The starting design is an 86-residue minibinder that rests against an EVE domain-containing protein from Thermotogae, using three helices and both terminal loops.

Target sequence: MRIAKSRSWEAFRTGREHGVWGCNRKRYGNWKPGERLVFFIENNGVAICEITGEQFESDEIIWEDNLFPNRIKFSCSNVLEGKSGAELQASIKKILREGYGPTYGTLILFGTEIPEELEKKIEELI

Starting binder: QLDINLDDLSYVVNMVMNNPKLRDKLRKQNPEAFEIFKKMYAAAKKGKLGEFSDKEILLVLHAIVKVAAEEGLMYLLFNGPGYPNQ

Computed backbone of the complex, before any changes:
Amino acid sequence: MRIAKSRSWEAFRTGREHGVWGCNRKRYGNWKPGERLVFFIENNGVAICEITGEQFESDEIIWEDNLFPNRIKFSCSNVLEGKSGAELQASIKKILREGYGPTYGTLILFGTEIPEELEKKIEELI
Amino acid sequence: QLDINLDDLSYVVNMVMNNPKLRDKLRKQNPEAFEIFKKMYAAAKKGKLGEFSDKEILLVLHAIVKVAAEEGLMYLLFNGPGYPNQ
């Protein structure tokens, strides 16, 4: 399981329409097809997704503010917003904070695999 | 066990060393992490980041993330779509 973050619903929807997410860093370099991908979108969204391809480089313009040439393919089975999205995001963050610690944002920023014990707890919620 | 891309790690270590706010606060707040971070910076220049243990890398990364959050500099670590320029 990997966790990604979008601080903008617009950027998430744009990426989802193209079936890709992006970075200016090689964050996704070790991600594999078939892994669960959970998005946190702003403070009120959760997307339940799957990685569908390995990291690749692209010069296709997708987002207005930057190229983000290091790409990962994904598809989502469920996108929760509003109250249910906010509640699920908070519950997942609680699992991460209690099991990993206050620095769980490190897992997101560096694209590292969620510890197996925490992944199992998160999978029960989603 | 730590599944991190070493080229990505090299970029982040370089960025933090070249940012006085992050570097100087890291040194003051976590001297142990800072000593390992300095060794990682030197090793990154030689392509030798793979010689560090997962524990050493995580100690440094946790300290970096904490300092960046406290300084309002998380945007320097995010580098992806949907992060408003702050």

All structures and outcomes here are computed, and none has been checked by experiment.

Near the binder's N terminus, Asp3 and Asp8 form salt bridges with target Arg2 and Arg25, respectively. Binder Ile4, Val12 and Leu61 gather around target Phe110, while binder Val65, Met74, Leu77 and Phe78 surround target Leu109. In the binder's tail, Pro81 nestles among target Trp21, Gly22, Trp63 and Phe68.

Substitutions are always in the binder. Each candidate is made from the running best, initially this design, and its changes are kept only if it comes out ahead.

## Candidate 1: Leu2 and Asp7

Asparagine goes in place of Leu2, which lies against target Thr112, and glutamine in place of Asp7, which grazes target Lys26. Predicted affinity decreases. Gln7 settles against the lysine, but Asn2 hardly reaches the threonine. Losing a nonpolar contact, or a negative charge near a basic surface, may outweigh the gain.

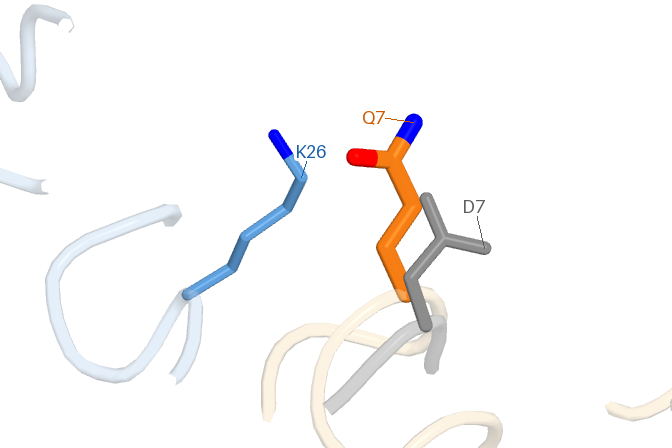
Glutamine in place of Asp7 beside target Lys26, with the old side chain gray, the new one orange and the target blue. These views use one predicted model apiece and draw its polar contacts as dashes; the discussion ignores those that don't recur across predictions.

## Candidate 2: Asn79, Gly80 and Pro81

The tail takes glutamine in place of Asn79, leucine in place of Gly80 and tryptophan in place of Pro81. Asn79 pairs backbones with target Asn24, Gly80 makes glancing contacts, and Pro81 occupies the aromatic cluster. The calculation strongly disfavors this candidate and finds no reliable pose. The loop probably lacks room for so much bulk.

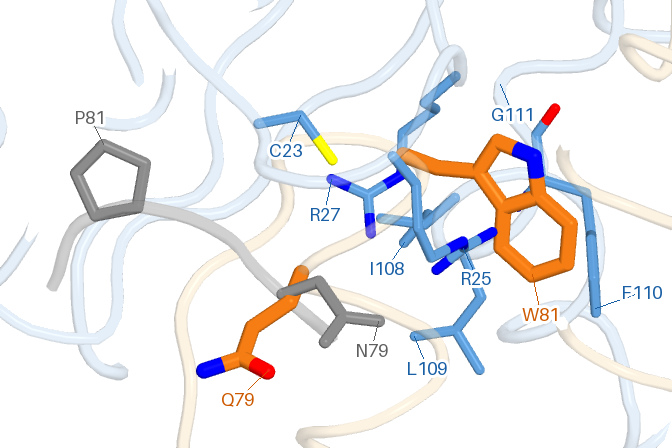
Tryptophan in place of Pro81 and glutamine in place of Asn79, overlaid on the earlier pose near target Cys23, Arg25 and Leu109.

## Candidate 3: Asp3, Asn5 and Pro84

Glutamine stands in place of Asp3, the partner of target Arg2 and Asn30. Threonine in place of Asn5 and glutamine in place of Pro84 alter residues that only brush the target. The candidate comes out far behind in the prediction. Its placement becomes uncertain, perhaps partly because a neutral amide cannot preserve the salt bridge.

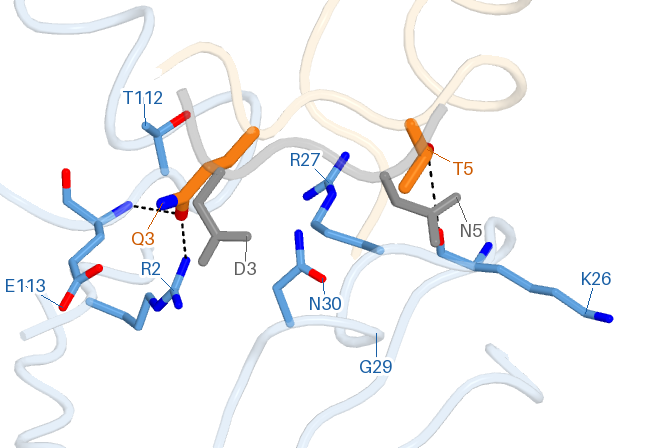
Glutamine in place of Asp3 and threonine in place of Asn5, near target Arg2, Gly29 and Asn30.

## Candidate 4: Val65 and Leu77

This candidate has histidine in place of Val65 and glutamate in place of Leu77. Both old side chains touch target Leu109, and the Leu77 backbone hydrogen-bonds to target Arg25 and Arg27. By the model, binding is much less likely. No dependable pose emerges, and polar groups plausibly lose too much hydration against this nonpolar patch.

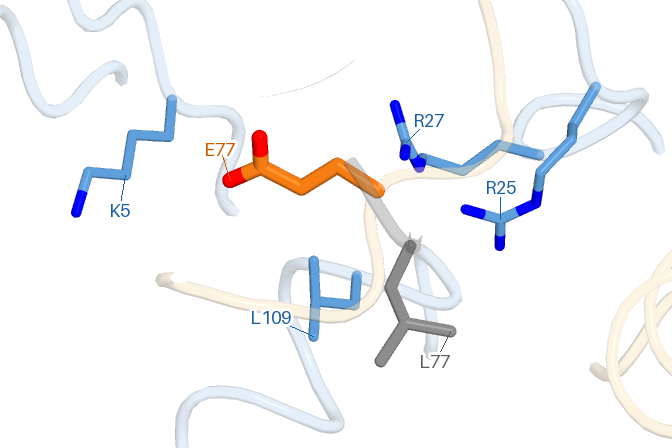
Glutamate in place of Leu77, overlaid on the earlier pose near target Arg25, Arg27 and Leu109.

## Candidate 5: Ala42 and Phe78

Glutamate appears in place of both Ala42, which has no lasting target contact, and Phe78, which leans on target Lys5 and Leu109. Predicted affinity increases, and this becomes the running best. Glu78 gives up the ring's packing but keeps the backbone hydrogen bond to target Arg27, while binder Tyr83 now meets target Lys5. An acid likely suits these basic surroundings, although either substitution could contribute.

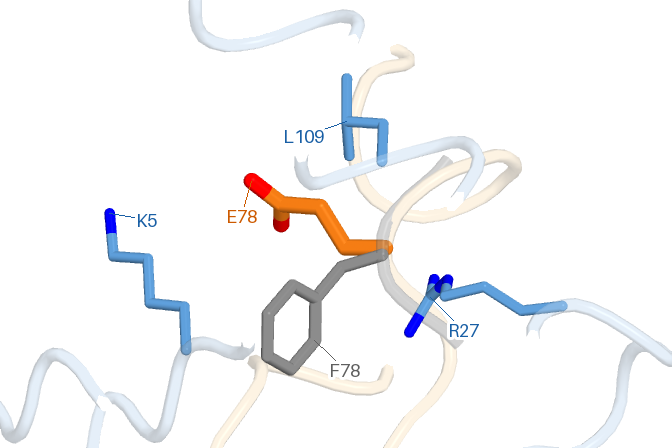
Glutamate in place of Phe78, among target Lys5, Arg27 and Leu109.

## Candidate 6: Asp3, His62 and Asn85

The substitutions are glutamate in place of Asp3, threonine in place of His62 and serine in place of Asn85. The old residues bond to target Arg2, Tyr100 and Asp65, respectively. Predicted affinity decreases sharply. Glu3 keeps the salt bridge and adds hydrogen bonds, but Thr62 retains only target Thr103, losing Tyr100 and Thr106, and Ser85 forfeits its hydrogen bond. Those losses may dominate.

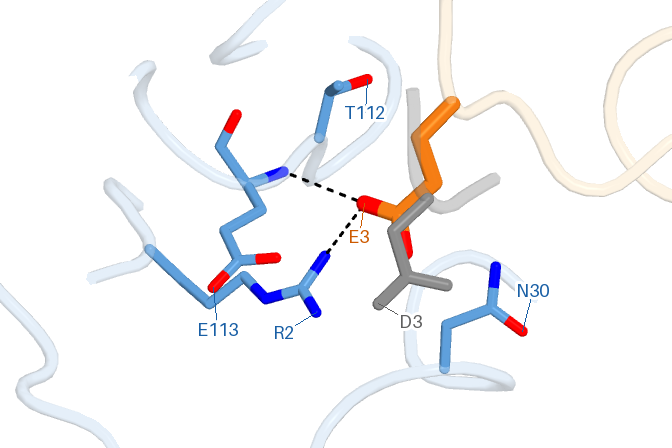
Glutamate in place of Asp3, with target Arg2, Asn30, Thr112 and Glu113.

## Candidate 7: Asn5 and Glu78

Glutamine goes in place of Asn5, which now contacts target Gly29 and Asn30, and tryptophan in place of Glu78, whose backbone bonds to target Arg27. The pair is heavily disfavored by the calculation. Gln5 shifts to target Lys26 and Arg27, while Trp78 covers target Lys5, Ile108 and Leu109 without the backbone bond. Extra packing seems a poor exchange for these polar interactions.

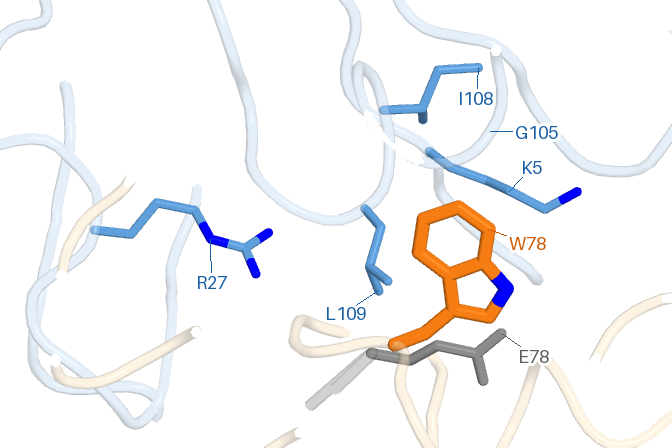
Tryptophan in place of Glu78, near target Lys5, Arg27, Ile108 and Leu109.

## Candidate 8: Leu61 and Leu77

Phenylalanine sits in place of Leu61, a neighbor of target Phe110, and tyrosine in place of Leu77, whose backbone holds target Arg25 and Arg27. The prediction puts this candidate far behind. It yields no trustworthy arrangement, possibly because rigid rings fit poorly where branched leucines sat.

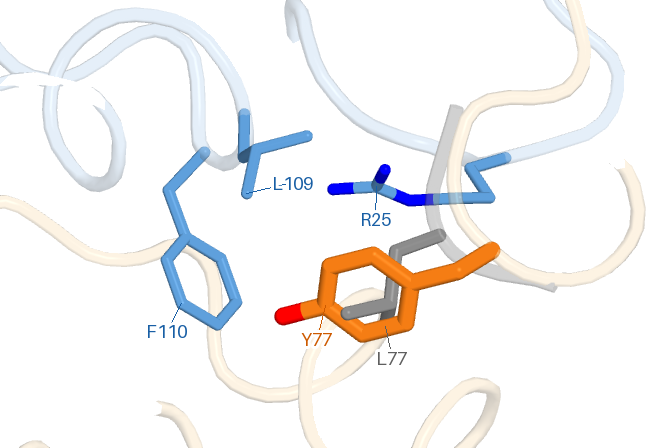
Tyrosine in place of Leu77, beside target Arg25, Leu109 and Phe110.

## Candidate 9: Leu77 and Pro81

Alanine in place of Leu77 trims the residue bonded to those same arginines, and leucine in place of Pro81 changes the occupant of the aromatic cluster. Binding becomes far less likely, by the model. With no settled pose, the cause is uncertain, but leucine lacks the proline ring that may hold the tail in shape.

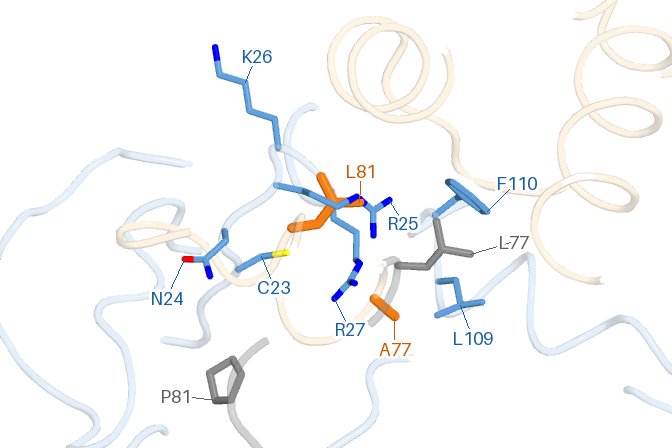
Leucine in place of Pro81 and alanine in place of Leu77, overlaid on the earlier pose near target Asn24, Arg25 and Arg27.

## Candidate 10: His62, Glu78 and Asn79

Here threonine is in place of His62, tyrosine in place of Glu78 and aspartate in place of Asn79. The old residues hydrogen-bond to target Tyr100, Arg27 and Asn24, respectively. Predicted affinity decreases. Tyr78 reaches target Lys5 and Leu109, and Asp79 bonds to target Asn24, Arg25 and Arg27, but Thr62 again touches only target Thr103. Binder Gly82 also loses its backbone pairing with target Arg7, so local gains may come at their neighbors' expense.

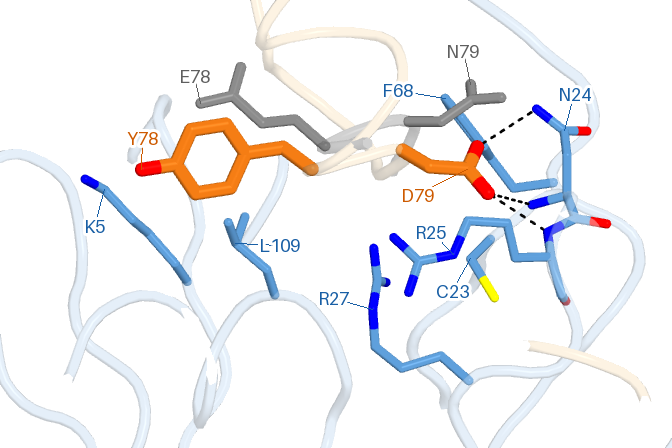
Aspartate in place of Asn79 and tyrosine in place of Glu78, with target Lys5, Asn24, Arg25 and Leu109.

## Candidate 11: Tyr11 and Pro81

Lysine goes in place of Tyr11, which rests on target Arg25, and glycine in place of Pro81 in the aromatic cluster. The calculation strongly disfavors the result. Lys11 adds a hydrogen bond to the backbone of target Asn24, but Gly81 makes no persistent contact. Vacating the cluster and loosening the loop is a likely cost.

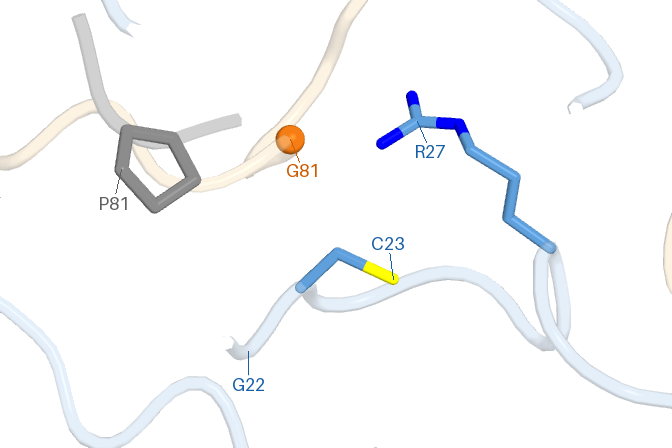
Glycine in place of Pro81, with the old binder overlaid on the new pose near target Gly22, Cys23 and Arg27.

## Candidate 12: Asp8 and Leu77

Tryptophan in place of Asp8 accompanies tyrosine in place of Leu77. Both old residues engage target Arg25, by salt bridge and backbone hydrogen bond respectively. This candidate comes out far behind in the prediction. The model cannot place it with confidence, perhaps because two supports of one arginine are disturbed together.

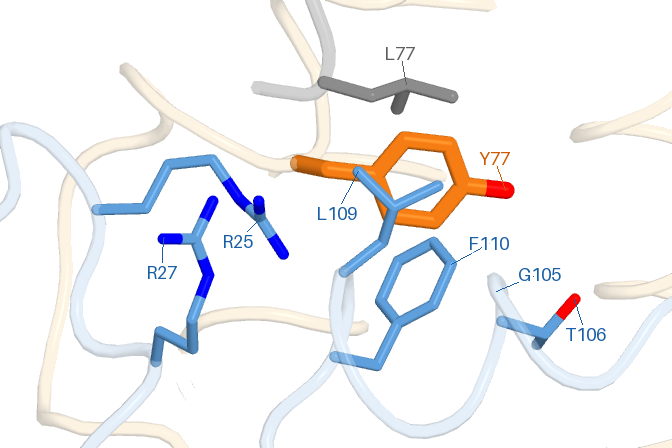
Tyrosine in place of Leu77, overlaid on the earlier pose near target Arg25, Arg27 and Leu109.

## Candidate 13: Tyr11, Val12 and His62

The binder takes glutamine in place of Tyr11, threonine in place of Val12 and asparagine in place of His62. The first two lie against target Arg25, with Val12 also on target Phe110, and His62 spans target Tyr100, Thr103 and Thr106. The calculation favors the trio, which enters the running best.

Gln11 hydrogen-bonds to the backbone of target Lys26, and Thr12 stays on target Phe110. Asn62 keeps target Thr103 and trades the bond to target Tyr100 for one to Thr106. Well-placed amides may serve better here than larger rings, though no substitution can be credited alone.

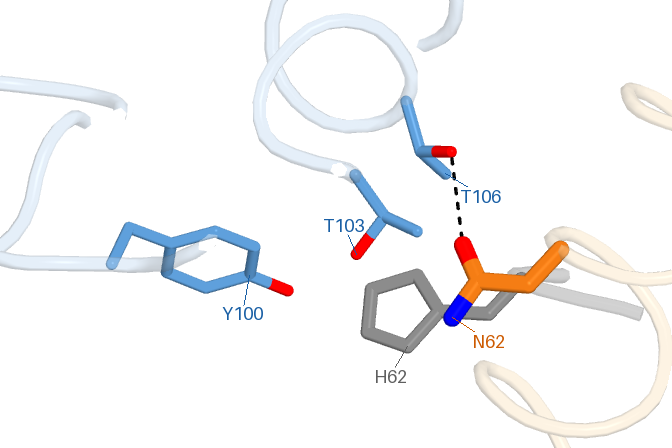
Asparagine in place of His62, with target Tyr100, Thr103 and Thr106.

## Candidate 14: Asn5 and Ala69

Lysine stands in place of Asn5, which hydrogen-bonds to target Asn30, and glutamine in place of Ala69, which has no stable contact. By the model, this candidate is less likely to bind. Lys5 lies along target Arg27 and Gly29 without that bond, and Gln69 stays unengaged. The missing bond, or positive charge beside arginine, could be responsible.

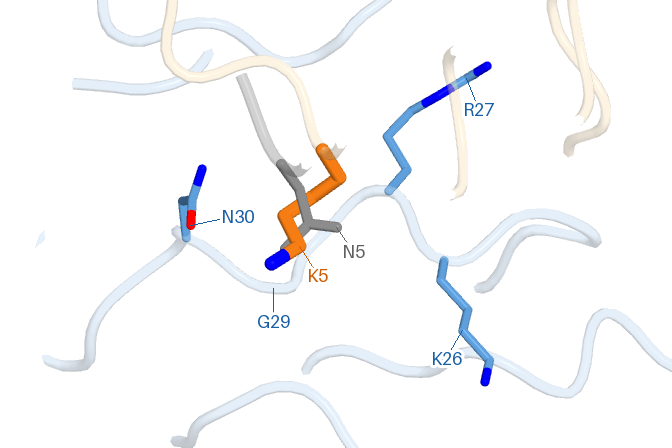
Lysine in place of Asn5, near target Lys26, Arg27, Gly29 and Asn30.

## Candidate 15: Asn62 and Glu78

Aspartate goes in place of Asn62, the partner of target Thr103 and Thr106, and alanine in place of Glu78, which now forms a salt bridge with target Arg7 and touches target Leu109. Predicted affinity decreases. Asp62 hydrogen-bonds to target Tyr100 and both threonines, but Ala78 offers only a backbone bond to target Arg27. The glutamate's contacts may be worth more than the added bonds.

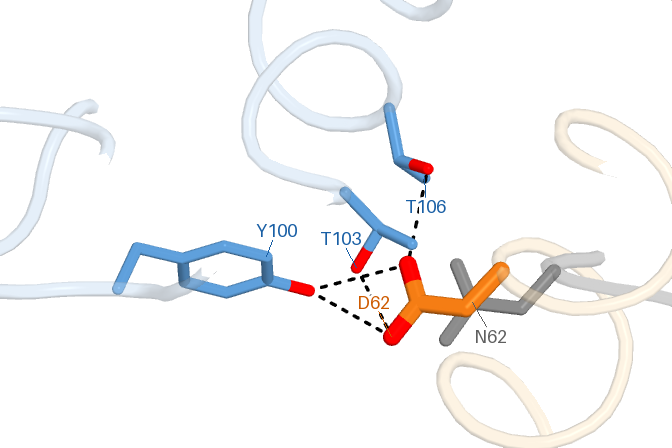
Aspartate in place of Asn62, with target Tyr100, Thr103 and Thr106.

## Candidate 16: Asp3 and Asp7

Asparagine in place of Asp3 alters the salt-bridge partner of target Arg2, and tyrosine in place of Asp7 alters a residue skimming target Lys26. The prediction leaves this candidate far behind. Asn3 bonds to target Asn30 and Glu113 but loses the bridge, while Tyr7 rests on the lysine. Removing two acids probably weakens attraction to this basic face.

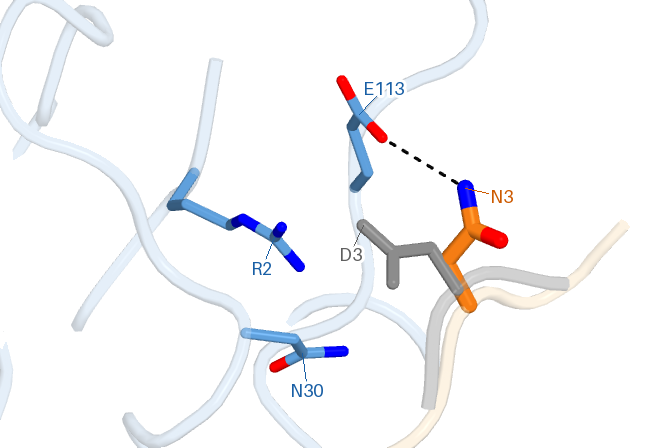
Asparagine in place of Asp3, among target Arg2, Asn30 and Glu113.

## Candidate 17: Asn79 and Gly80

The tail receives glycine in place of Asn79, which holds target Asn24 through backbone and side chain, and serine in place of Gly80, which brushes target Gly22 and Phe68. This candidate comes out ahead in the prediction and becomes the running best. Gly79 keeps the backbone pairing, and Ser80 touches the target only lightly. Elsewhere, binder Asp8 gains a salt bridge with target Arg27. The local contacts do not explain the improvement, though glycine may ease the loop's conformation.

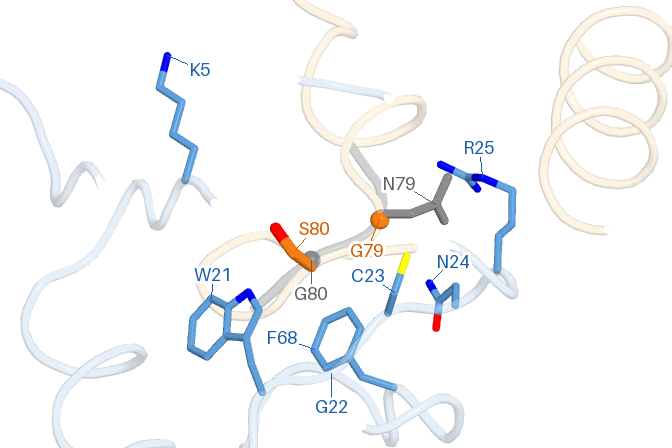
Glycine in place of Asn79 and serine in place of Gly80, near target Trp21, Gly22, Asn24 and Phe68.

## Candidate 18: Asn5 and Asn85

Phenylalanine sits in place of Asn5, still bonded to target Asn30, and serine in place of Asn85, which grazes target Asn66. The calculation disfavors the pair. Phe5 spreads over target Lys26, Gly29 and Asn30, while Ser85 remains peripheral. The ring cannot supply the amide's hydrogen bond, which may account for the setback.

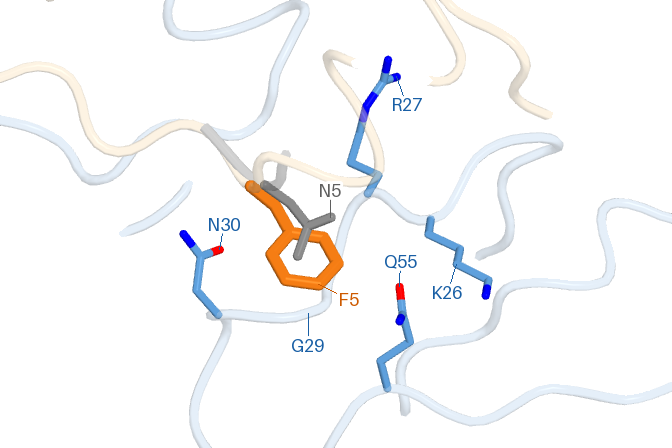
Phenylalanine in place of Asn5, beside target Lys26, Gly29 and Asn30.

## Candidate 19: Gln11, Thr12 and Asn62

This candidate carries arginine in place of Gln11, asparagine in place of Thr12 and serine in place of Asn62. Their respective target partners include the Lys26 backbone, Phe110 and Thr106. Predicted affinity decreases steeply. Each position loses that contact, and although Arg11 bonds to the backbone of target Asn24, it brings positive charge close to target Arg25. Repulsion and lost contacts probably combine.

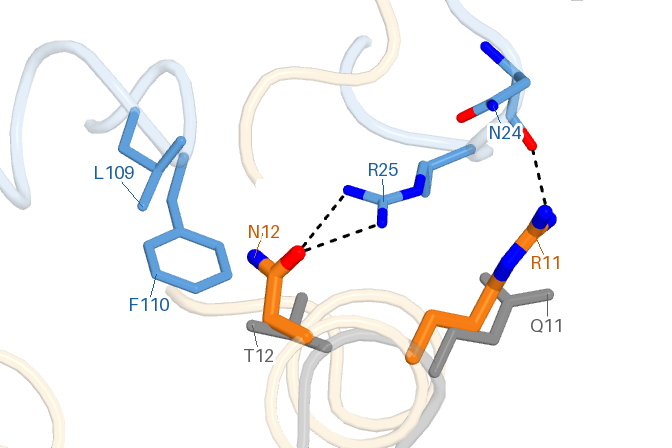
Arginine in place of Gln11 and asparagine in place of Thr12, with the old binder overlaid on the new pose near target Asn24, Arg25 and Phe110.

## The resulting design

Candidate 17 is the best overall, far ahead of the start in the prediction and with a confidently modelled interface. It carries Gln11, Thr12, Glu42, Asn62, Glu78, Gly79 and Ser80.

Final binder: QLDINLDDLSQTVNMVMNNPKLRDKLRKQNPEAFEIFKKMYEAAKKGKLGEFSDKEILLVLNAIVKVAAEEGLMYLLEGSPGYPNQ

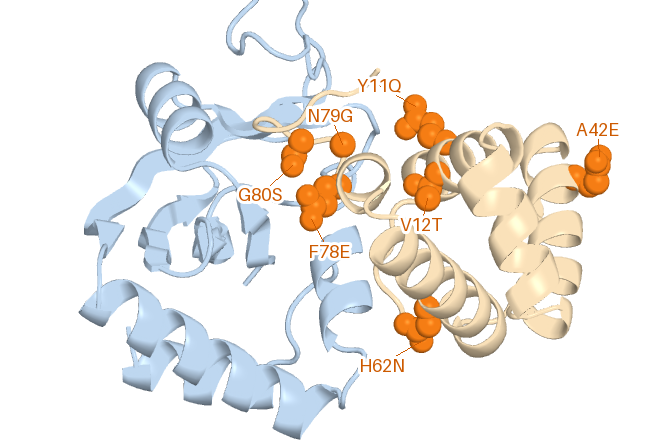
The whole final complex, with the target pale blue, the binder pale orange and side chains that differ from the start as orange spheres.

## What the predictions favor

Because substitutions always came in groups, preferences at single positions are inferences. The predictions favor acids facing the target's arginines: binder Asp3 at target Arg2, Asp8 at target Arg25 and Arg27, and Glu78 at target Arg7. They also favor neutral polar side chains of suitable reach: binder Asn5 at target Asn30, Gln11 at the target Lys26 backbone, Thr12 at target Arg25, and Asn62 at target Thr106.

Aliphatic binder residues Ile4, Leu61, Val65 and Leu77 cover the patch formed by target Thr106, Leu109 and Phe110. In the tail, the predictions favor Gly79 pairing backbones with target Asn24, and compact Pro81 against target Trp21, Trp63 and Phe68.

The clearest changes to avoid are replacements of binder Asp3, Leu77 or Pro81, since every candidate containing one falls far behind in the prediction. Candidates that replace Asn5, remove interface acids or add positive charge near the target's arginines are also disfavored, even when they gain new contacts.